# An antibody Fv against a Bacillaceae UPF0223 family protein

A glutamate near the start of a helix marked this site on a UPF0223 family protein from Bacillaceae, and both antibody chains reached it. All structures and binding outcomes described here were computed, and none was measured.

Target sequence: MSDQVYFPISQNWSTEEVIDVVQFFEVVHQAYMKGASREEIMSAYRAFQQVVPSKSEEKQHFKEYEKQSGEIPFYVVRNAKQAKAGAIIRMN

Starting Fv: VH: QVQLVQSGAEVKKPGSSVKVSCKASGGSASIVLYSWVRQAPGQGLEWMGGIIPILGIVNYAQKFQGRVTITADESTSTAYMELSSLRSEDTAVYYCARLGGKDLLTGSYRIVWGQGTLVTVSS VL: AIRMTQSPSSVSASVGDRVTITCRASQGIIYRLAWYQQKPGRAPKLLISTASARASGVPSRFSGGGSGRGFTLTISSLQLEDFATYYCQQLYSKEWTFGQGTKVEIK

Backbone model:
Amino acid sequence: MSDQVYFPISQNWSTEEVIDVVQFFEVVHQAYMKGASREEIMSAYRAFQQVVPSKSEEKQHFKEYEKQSGEIPFYVVRNAKQAKAGAIIRMN
Amino acid sequence: QVQLVQSGAEVKKPGSSVKVSCKASGGSASIVLYSWVRQAPGQGLEWMGGIIPILGIVNYAQKFQGRVTITADESTSTAYMELSSLRSEDTAVYYCARLGGKDLLTGSYRIVWGQGTLVTVSS
Amino acid sequence: AIRMTQSPSSVSASVGDRVTITCRASQGIIYRLAWYQQKPGRAPKLLISTASARASGVPSRFSGGGSGRGFTLTISSLQLEDFATYYCQQLYSKEWTFGQGTKVEIK
Repeated sequence: MSDQVYFPISQNWSTEEVIDVVQFFEVVHQAYMKGASREEIMSAYRAFQQVVPSKSEEKQHFKEYEKQSGEIPFYVVRNAKQAKAGAIIRMN
Repeated sequence: QVQLVQSGAEVKKPGSSVKVSCKASGGSASIVLYSWVRQAPGQGLEWMGGIIPILGIVNYAQKFQGRVTITADESTSTAYMELSSLRSEDTAVYYCARLGGKDLLTGSYRIVWGQGTLVTVSS
Repeated sequence: AIRMTQSPSSVSASVGDRVTITCRASQGIIYRLAWYQQKPGRAPKLLISTASARASGVPSRFSGGGSGRGFTLTISSLQLEDFATYYCQQLYSKEWTFGQGTKVEIK
């Protein structure tokens, strides 16, 4: 049962790049649900950054995701960066 | 833990079409890609195309563009590859592979292969 | 399409030998490269993705290196079960391509 959250997908991305981007937002969602480890969040974020290296483009994708989901990827990444090794990030 | 089971071997005449299925079991609800790869007898691996079903994204190798159609049915976790206008040189084992997201600890993608489907094209 | 060229096409080796297989891309692919092992009559098996990340359950004698256009797969001490054909694959572009394969045979 998916909630039909459609991510804005760039037509320039290869299929593997799309998987990396979508996986990052899946991890953001997990942080709002059952929680996600700092290590999982940071690993997924690094893969996202390799596909979207521009900060302005990152902000656009984060804003669009927030508009559709109500979840804020910026806060998930910030909390993971500030957490100790092994911490579980839970947004609620 | 994901298993891919492909449909059985087929014998086809030149000019006909074949449709091979690939059913996944035991997988998670995460984003996945199904890829189709063939191997003629004694030859190397040849990528044909792939699909991300939930997003409707399909890419084909240029060699097969116009002859191959890749589809999926999300409700049954099944991907399909149809190859038309078959020729004797299309005789090969056809594999499906399922690429899931990375193992976020190791950084390696999770890739599982089906058992292969022999398609023989003969007059 | 990005052409992937493997070298050598075949190698004869003994148990315990160090074997290095090279894969070159016709353009830069960053690190979006995988290595597979295939035994006769079997489906390929993933060894390494992302140029150097070993898949789960793959012995540590397998290592991958390189970036950009040039990549290597190294088997540090060849075992009996390692005699097989090895393929590289680029996953950088929308059209994925394999190298032609390298057969590792018993000397």

Numbering is sequential along each chain. Antibody residues carry VH or VL, and all others belong to the target. The glutamate, Glu16, lay beside Asp20 and a hydrophobic patch of Val18, Ile19 and Val22. A loop containing Gln11 and Ser14 and a second helix bearing Glu39, Glu40, Ser43 and Ala44 flanked them. Each mutant was made from, and compared with, the best design so far, called the incumbent.

## The acidic pair and the neighboring loop

VH Tyr109Leu, in CDR-H3, raised predicted affinity and became the incumbent. The tyrosine had packed against Glu16 and hydrogen-bonded to Asp20, whereas leucine only grazed Glu16. VH Lys102 now formed salt bridges with both acids, suggesting that removing the ring admitted a better, positively charged partner.

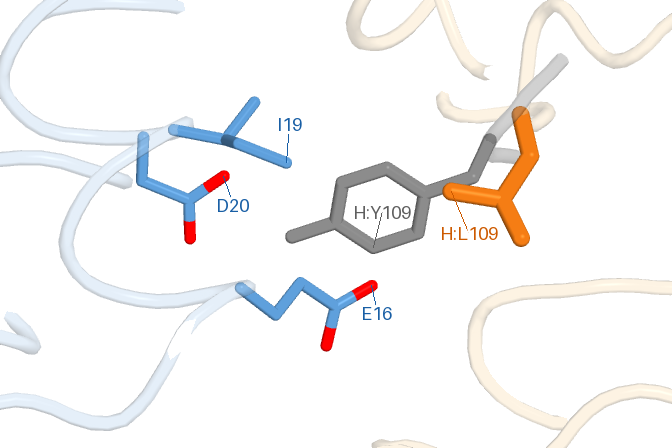
VH Tyr109Leu near Glu16, Ile19 and Asp20, with the old side chain gray, the new one orange and target residues blue. Throughout, dashed lines are the polar contacts of just the one model drawn; the text follows the consensus of the predictions, so the two can differ.

With VL Lys94Pro, in CDR-L3, computed binding fell sharply. Proline still lay against Ser14 but lost the hydrogen bond to the Gln11 backbone, and VH Asn59 released Thr15. Proline cannot donate a hydrogen bond and may also have distorted the antibody loop.

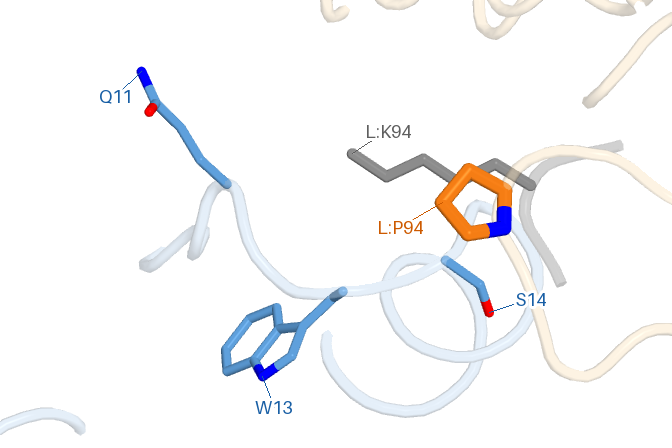
VL Lys94Pro beside Gln11, Trp13 and Ser14.

VL Tyr92Thr weakened the modelled interaction. The backbone hydrogen bond from this position to Ser14 survived, but the salt bridge between VH Lys102 and Glu16 disappeared, so the effect was probably indirect.

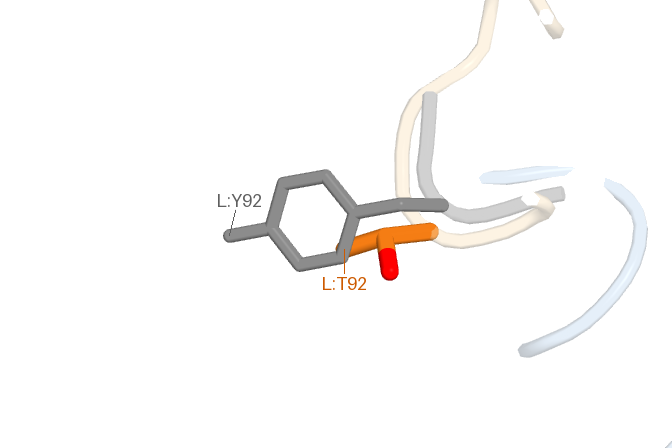
VL Tyr92Thr, with no target residue close enough to be drawn.

## The hydrophobic patch and the CDR-H3 contacts

VH Leu55Phe/VL Leu91Tyr left predicted affinity about level, and the incumbent stayed. Phenylalanine extended the CDR-H2 contact from Ile9 to Val18 and Val22, while tyrosine packed on Glu16 as leucine had. Polar contacts with Ser14, Thr15 and Glu16 were lost elsewhere, perhaps offsetting the added packing.

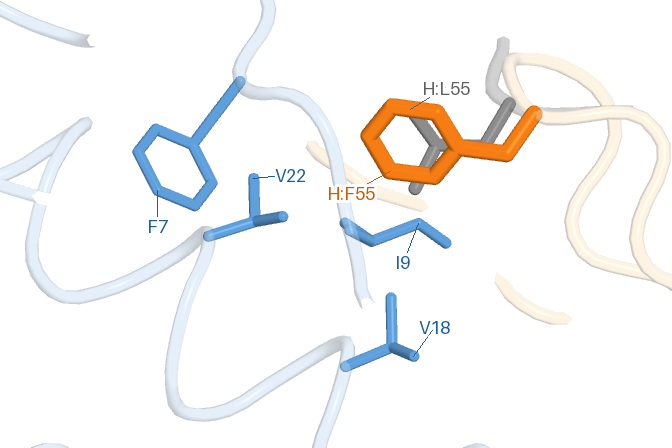
VH Leu55Phe with Phe7, Ile9, Val18 and Val22.

By the model, VH Gly101Tyr/Lys102Ala/Leu104Thr was far less likely to bind. No reliable pose emerged, so the new contacts could not be read. The substitutions removed the lysine's charge from the acidic pair, shortened a leucine that had touched Gln23, Val27, Glu40 and Ala44, and put a ring where glycine had skirted Ile19 and Gln23. Any of these could have been responsible.

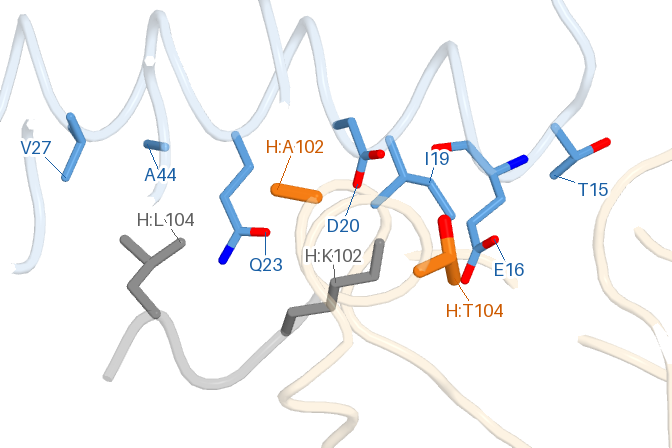
VH Leu104Thr and Lys102Ala, laid onto the earlier design's pose, near Glu16, Asp20, Gln23, Val27 and Ala44.

VH Leu99Arg/Lys102Arg strengthened the modelled interaction, and both substitutions were carried forward. VH Leu99 had lacked a steady contact, but arginine there formed a salt bridge with Glu16. VH Arg102 gave up the lysine's salt bridges, kept the backbone hydrogen bond to Gln23, and hydrogen-bonded to the side chain and backbone of Ser43. The pair apparently divided the work between the two helices, although neither was tested alone.

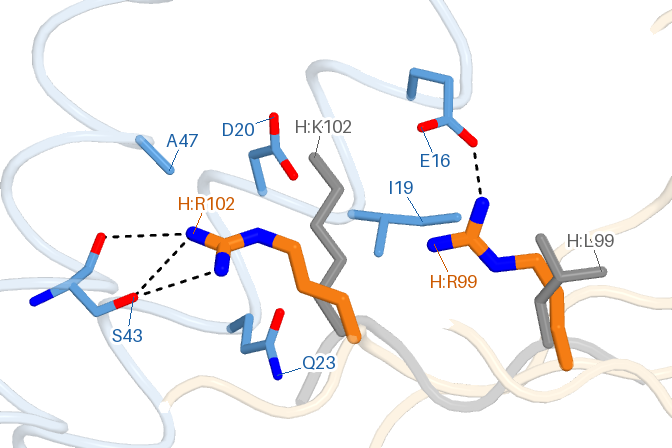
VH Lys102Arg and Leu99Arg among Glu16, Ile19, Asp20, Gln23 and Ser43.

Computed binding dropped steeply for VH Ile52Asp/Gly101His, which yielded no trustworthy pose. The isoleucine had covered Thr15, Val18 and Ile19, a largely nonpolar surface poorly suited to a carboxylate. Histidine may also have crowded Ile19 and Gln23, but the two effects could not be separated.

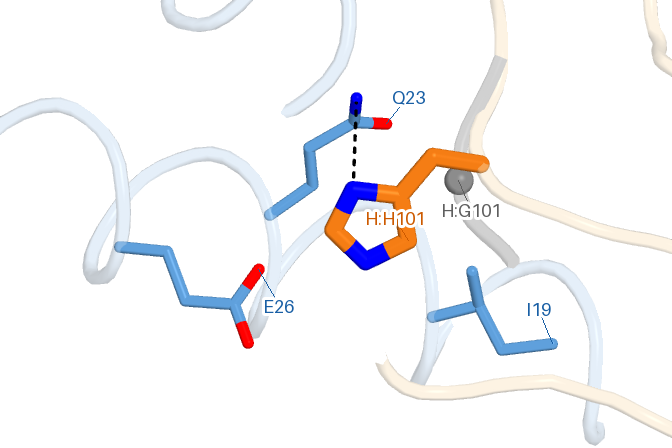
VH Gly101His near Ile19, Gln23 and Glu26.

VH Arg99Leu/Leu105Asp gave much lower predicted affinity. VH Leu99 touched Ile19 instead of pairing with Glu16, and VH Arg102 turned back to the acidic pair, abandoning Ser43. VH Asp105 lost the leucine's packing on Glu39 and Glu40, plausibly because like charges repel.

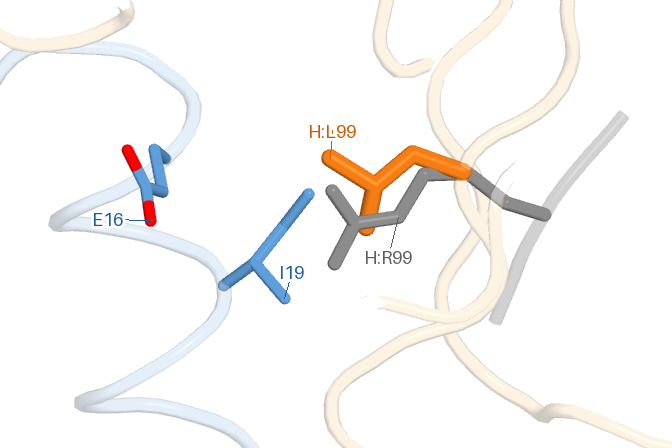
VH Arg99Leu beside Glu16 and Ile19.

The conservative substitution VH Leu104Ile made binding less likely in the model. Leucine had rested among Gln23, Val27, Glu40 and Ala44, with its backbone hydrogen-bonded to Ser43. Isoleucine reached only Glu39 and Glu40, and VH Ile52 and VH Ile57 slipped off Val18. Branching nearer the backbone seemed to fit poorly between the helices.

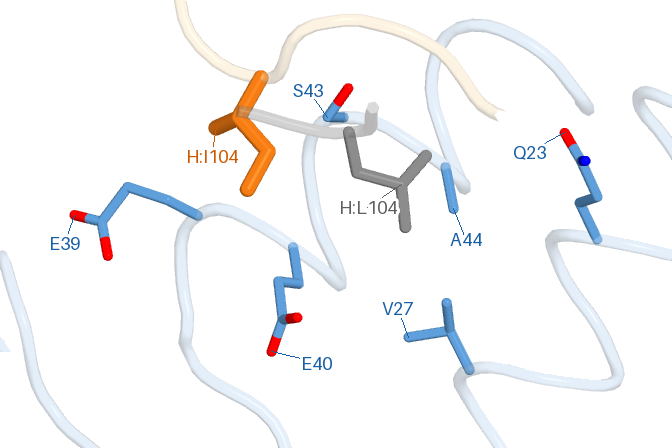
VH Leu104Ile with Gln23, Val27, Glu39, Glu40, Ser43 and Ala44.

## The rim of the site and its links to Glu16

VH Leu55Phe/VL Ile30Asn scarcely changed computed binding and was not kept. The ring again reached beyond Ile9, to Phe7, Val18 and Val22, while neither residue at VL position 30 held a steady contact. Broader hydrophobic coverage had again brought no clear predicted gain.

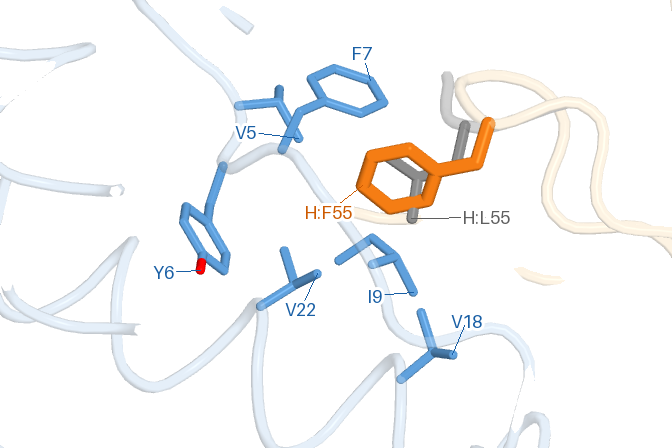
VH Leu55Phe against Phe7, Ile9, Val18 and Val22.

The modelled interaction became much weaker with VH Arg99Trp/VL Lys94Asn. Tryptophan made no steady contact in place of the Glu16 salt bridge, and VH Arg102 moved onto the acidic pair. Asparagine traded the lysine's contacts with Gln11 and Ser14 for hydrogen bonds to Thr15. CDR-H2 also lost packing on Val18, so the penalty may have had several sources.

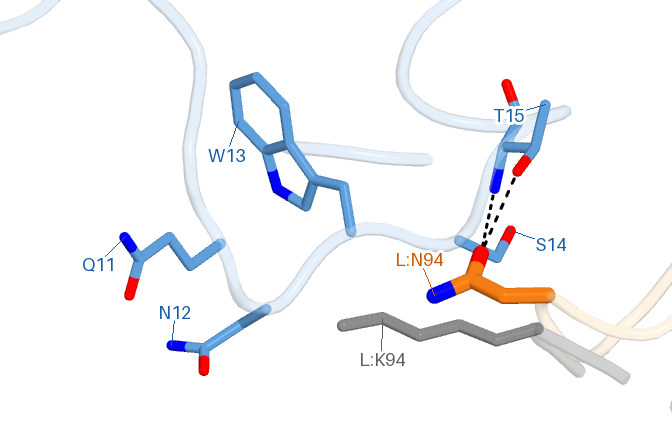
VL Lys94Asn alongside the target segment from Gln11 to Thr15.

For VH Ser30Met/Arg99His, predicted affinity was lower. Methionine, in CDR-H1, packed on Val5 and Glu26 but lacked the serine's hydrogen bond to Glu26. Histidine, shorter than arginine and usually neutral, only brushed Glu16, and VH Arg102 left Ser43 for Asp20. Every replacement of VH Arg99 had thus drawn VH Arg102 toward the acids, though always alongside another substitution.

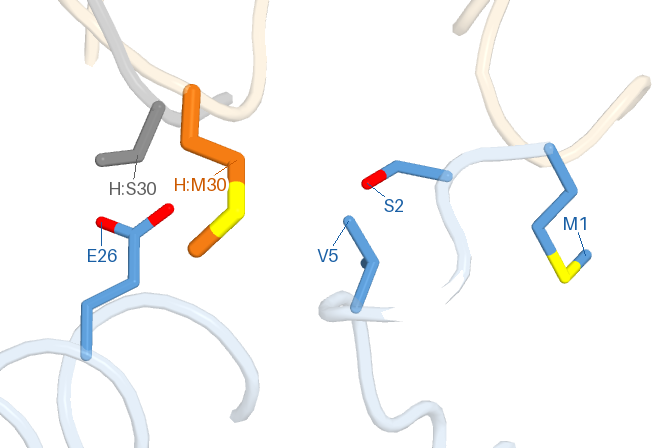
VH Ser30Met near Met1, Ser2, Val5 and Glu26.

Computed binding went up with VH Ile54Arg/Leu55Phe/Arg110Asn, which became the incumbent. VH Ile54 had grazed Met1, and the arginine instead lay loosely by Glu26, where its charge may have been favorable. Phenylalanine exchanged Ile9 for Val18 and Val22, and VH Arg99 gained packing on Ile19. VH position 110 had no steady contact before or after. Because earlier mutants with this phenylalanine had been neutral, and some hydrogen bonds were lost here, the contacts did not identify the source of the gain.

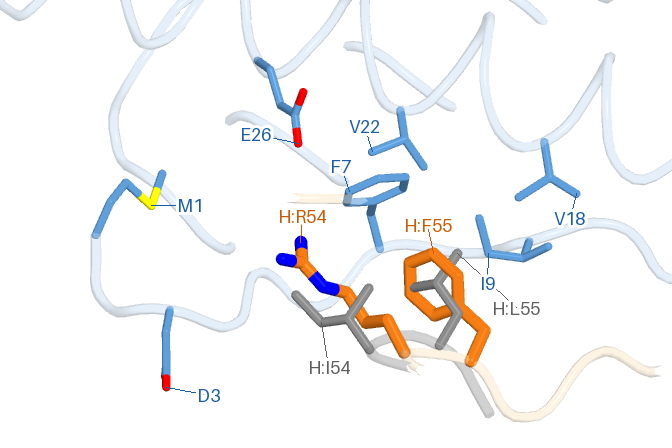
VH Leu55Phe and Ile54Arg with Met1, Ile9, Val18, Val22 and Glu26.

VH Ser30Leu/Ile31Leu was about as likely to bind as the incumbent, by the model, and was set aside. VH Leu31 covered Ile19 and Val22 just as isoleucine had. VH Leu30 lost the hydrogen bond to Glu26, suggesting that this bond contributed little.

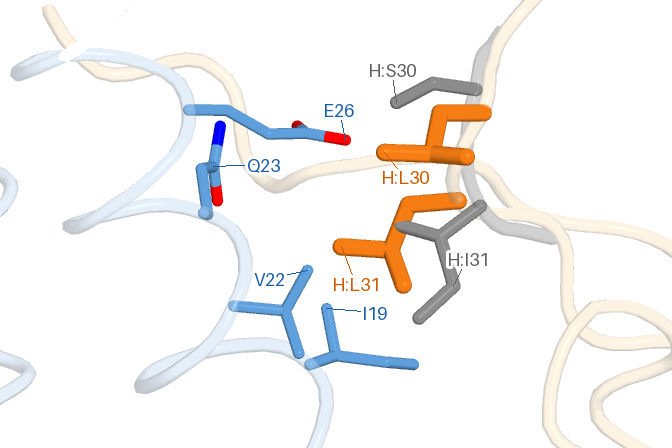
VH Ile31Leu and Ser30Leu near Ile19, Val22, Gln23 and Glu26.

## The helical faces and Asp20

VH Leu33Trp/Leu104Phe greatly reduced predicted affinity. Tryptophan kept the packing on Thr15 and Ile19 and added a hydrogen bond to Glu16. Phenylalanine spread more widely between the helices but lost the backbone hydrogen bond to Ser43. VH Arg102 also released Ser43, and VH Leu105 left Glu39. The extra bulk may have displaced CDR-H3, although neither ring could be blamed alone.

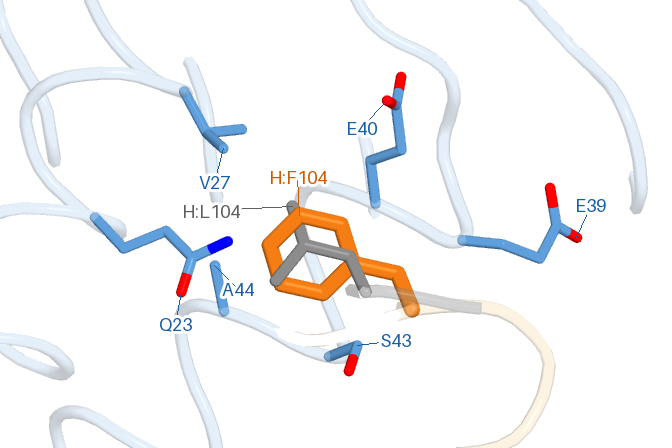
VH Leu104Phe among Gln23, Val27, Glu39, Glu40, Ser43 and Ala44.

With VL Arg32Pro, in CDR-L1, the modelled interaction was far weaker. Proline packed against Glu16 but could not replace the arginine's salt bridge with Asp20. The lost charge was the likely cause, possibly compounded by strain in the loop.

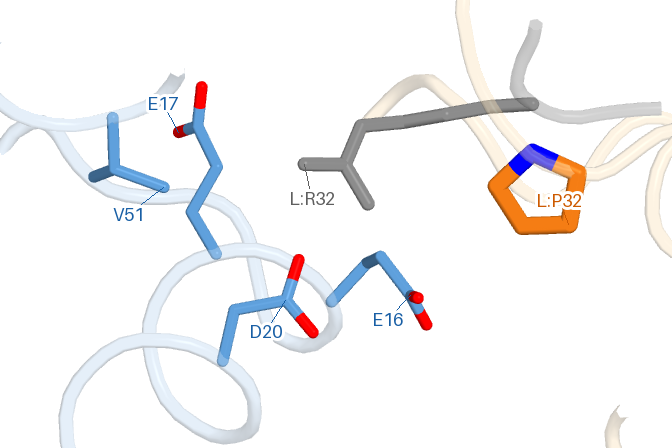
VL Arg32Pro near Glu16, Glu17, Asp20 and Val51.

## The complete interface

The best design carried VH Ile54Arg/Leu55Phe/Leu99Arg/Lys102Arg/Tyr109Leu/Arg110Asn and an unchanged VL. Its interface was confidently modelled, and its predicted affinity was far higher than that of the starting Fv.

Final Fv: VH: QVQLVQSGAEVKKPGSSVKVSCKASGGSASIVLYSWVRQAPGQGLEWMGGIIPRFGIVNYAQKFQGRVTITADESTSTAYMELSSLRSEDTAVYYCARRGGRDLLTGSLNIVWGQGTLVTVSS VL: AIRMTQSPSSVSASVGDRVTITCRASQGIIYRLAWYQQKPGRAPKLLISTASARASGVPSRFSGGGSGRGFTLTISSLQLEDFATYYCQQLYSKEWTFGQGTKVEIK

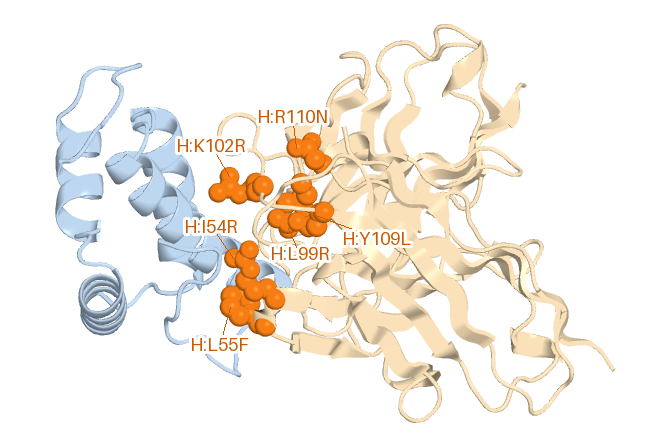
The whole final complex, with the target pale blue, the Fv pale orange and side chains that differ from the start as orange spheres.

The predictions favored a separate positive partner for each central acid: VH Arg99 for Glu16 and VL Arg32 for Asp20, with leucine rather than tyrosine at nearby VH position 109. This arrangement appeared to free VH Arg102 to hydrogen-bond with Ser43. Leucine was preferred at VH position 104 between the helices, and lysine at VL position 94 beside Gln11 and Ser14. Nonpolar side chains at VH positions 31, 33, 52, 55 and 57 covered the surface from Thr15 to Val22, and VH Leu105 rested on Glu39 and Glu40.

The predictions argued against proline at VL positions 32 and 94, threonine at VL position 92, and isoleucine at VH position 104. On evidence from combined substitutions only, they also disfavored aspartate facing the hydrophobic patch or the second helix, rings at VH positions 33, 101 and 104, and loss of the charge at VH position 99. Preserving charge pairing and side-chain fit appeared to matter more than adding contact surface.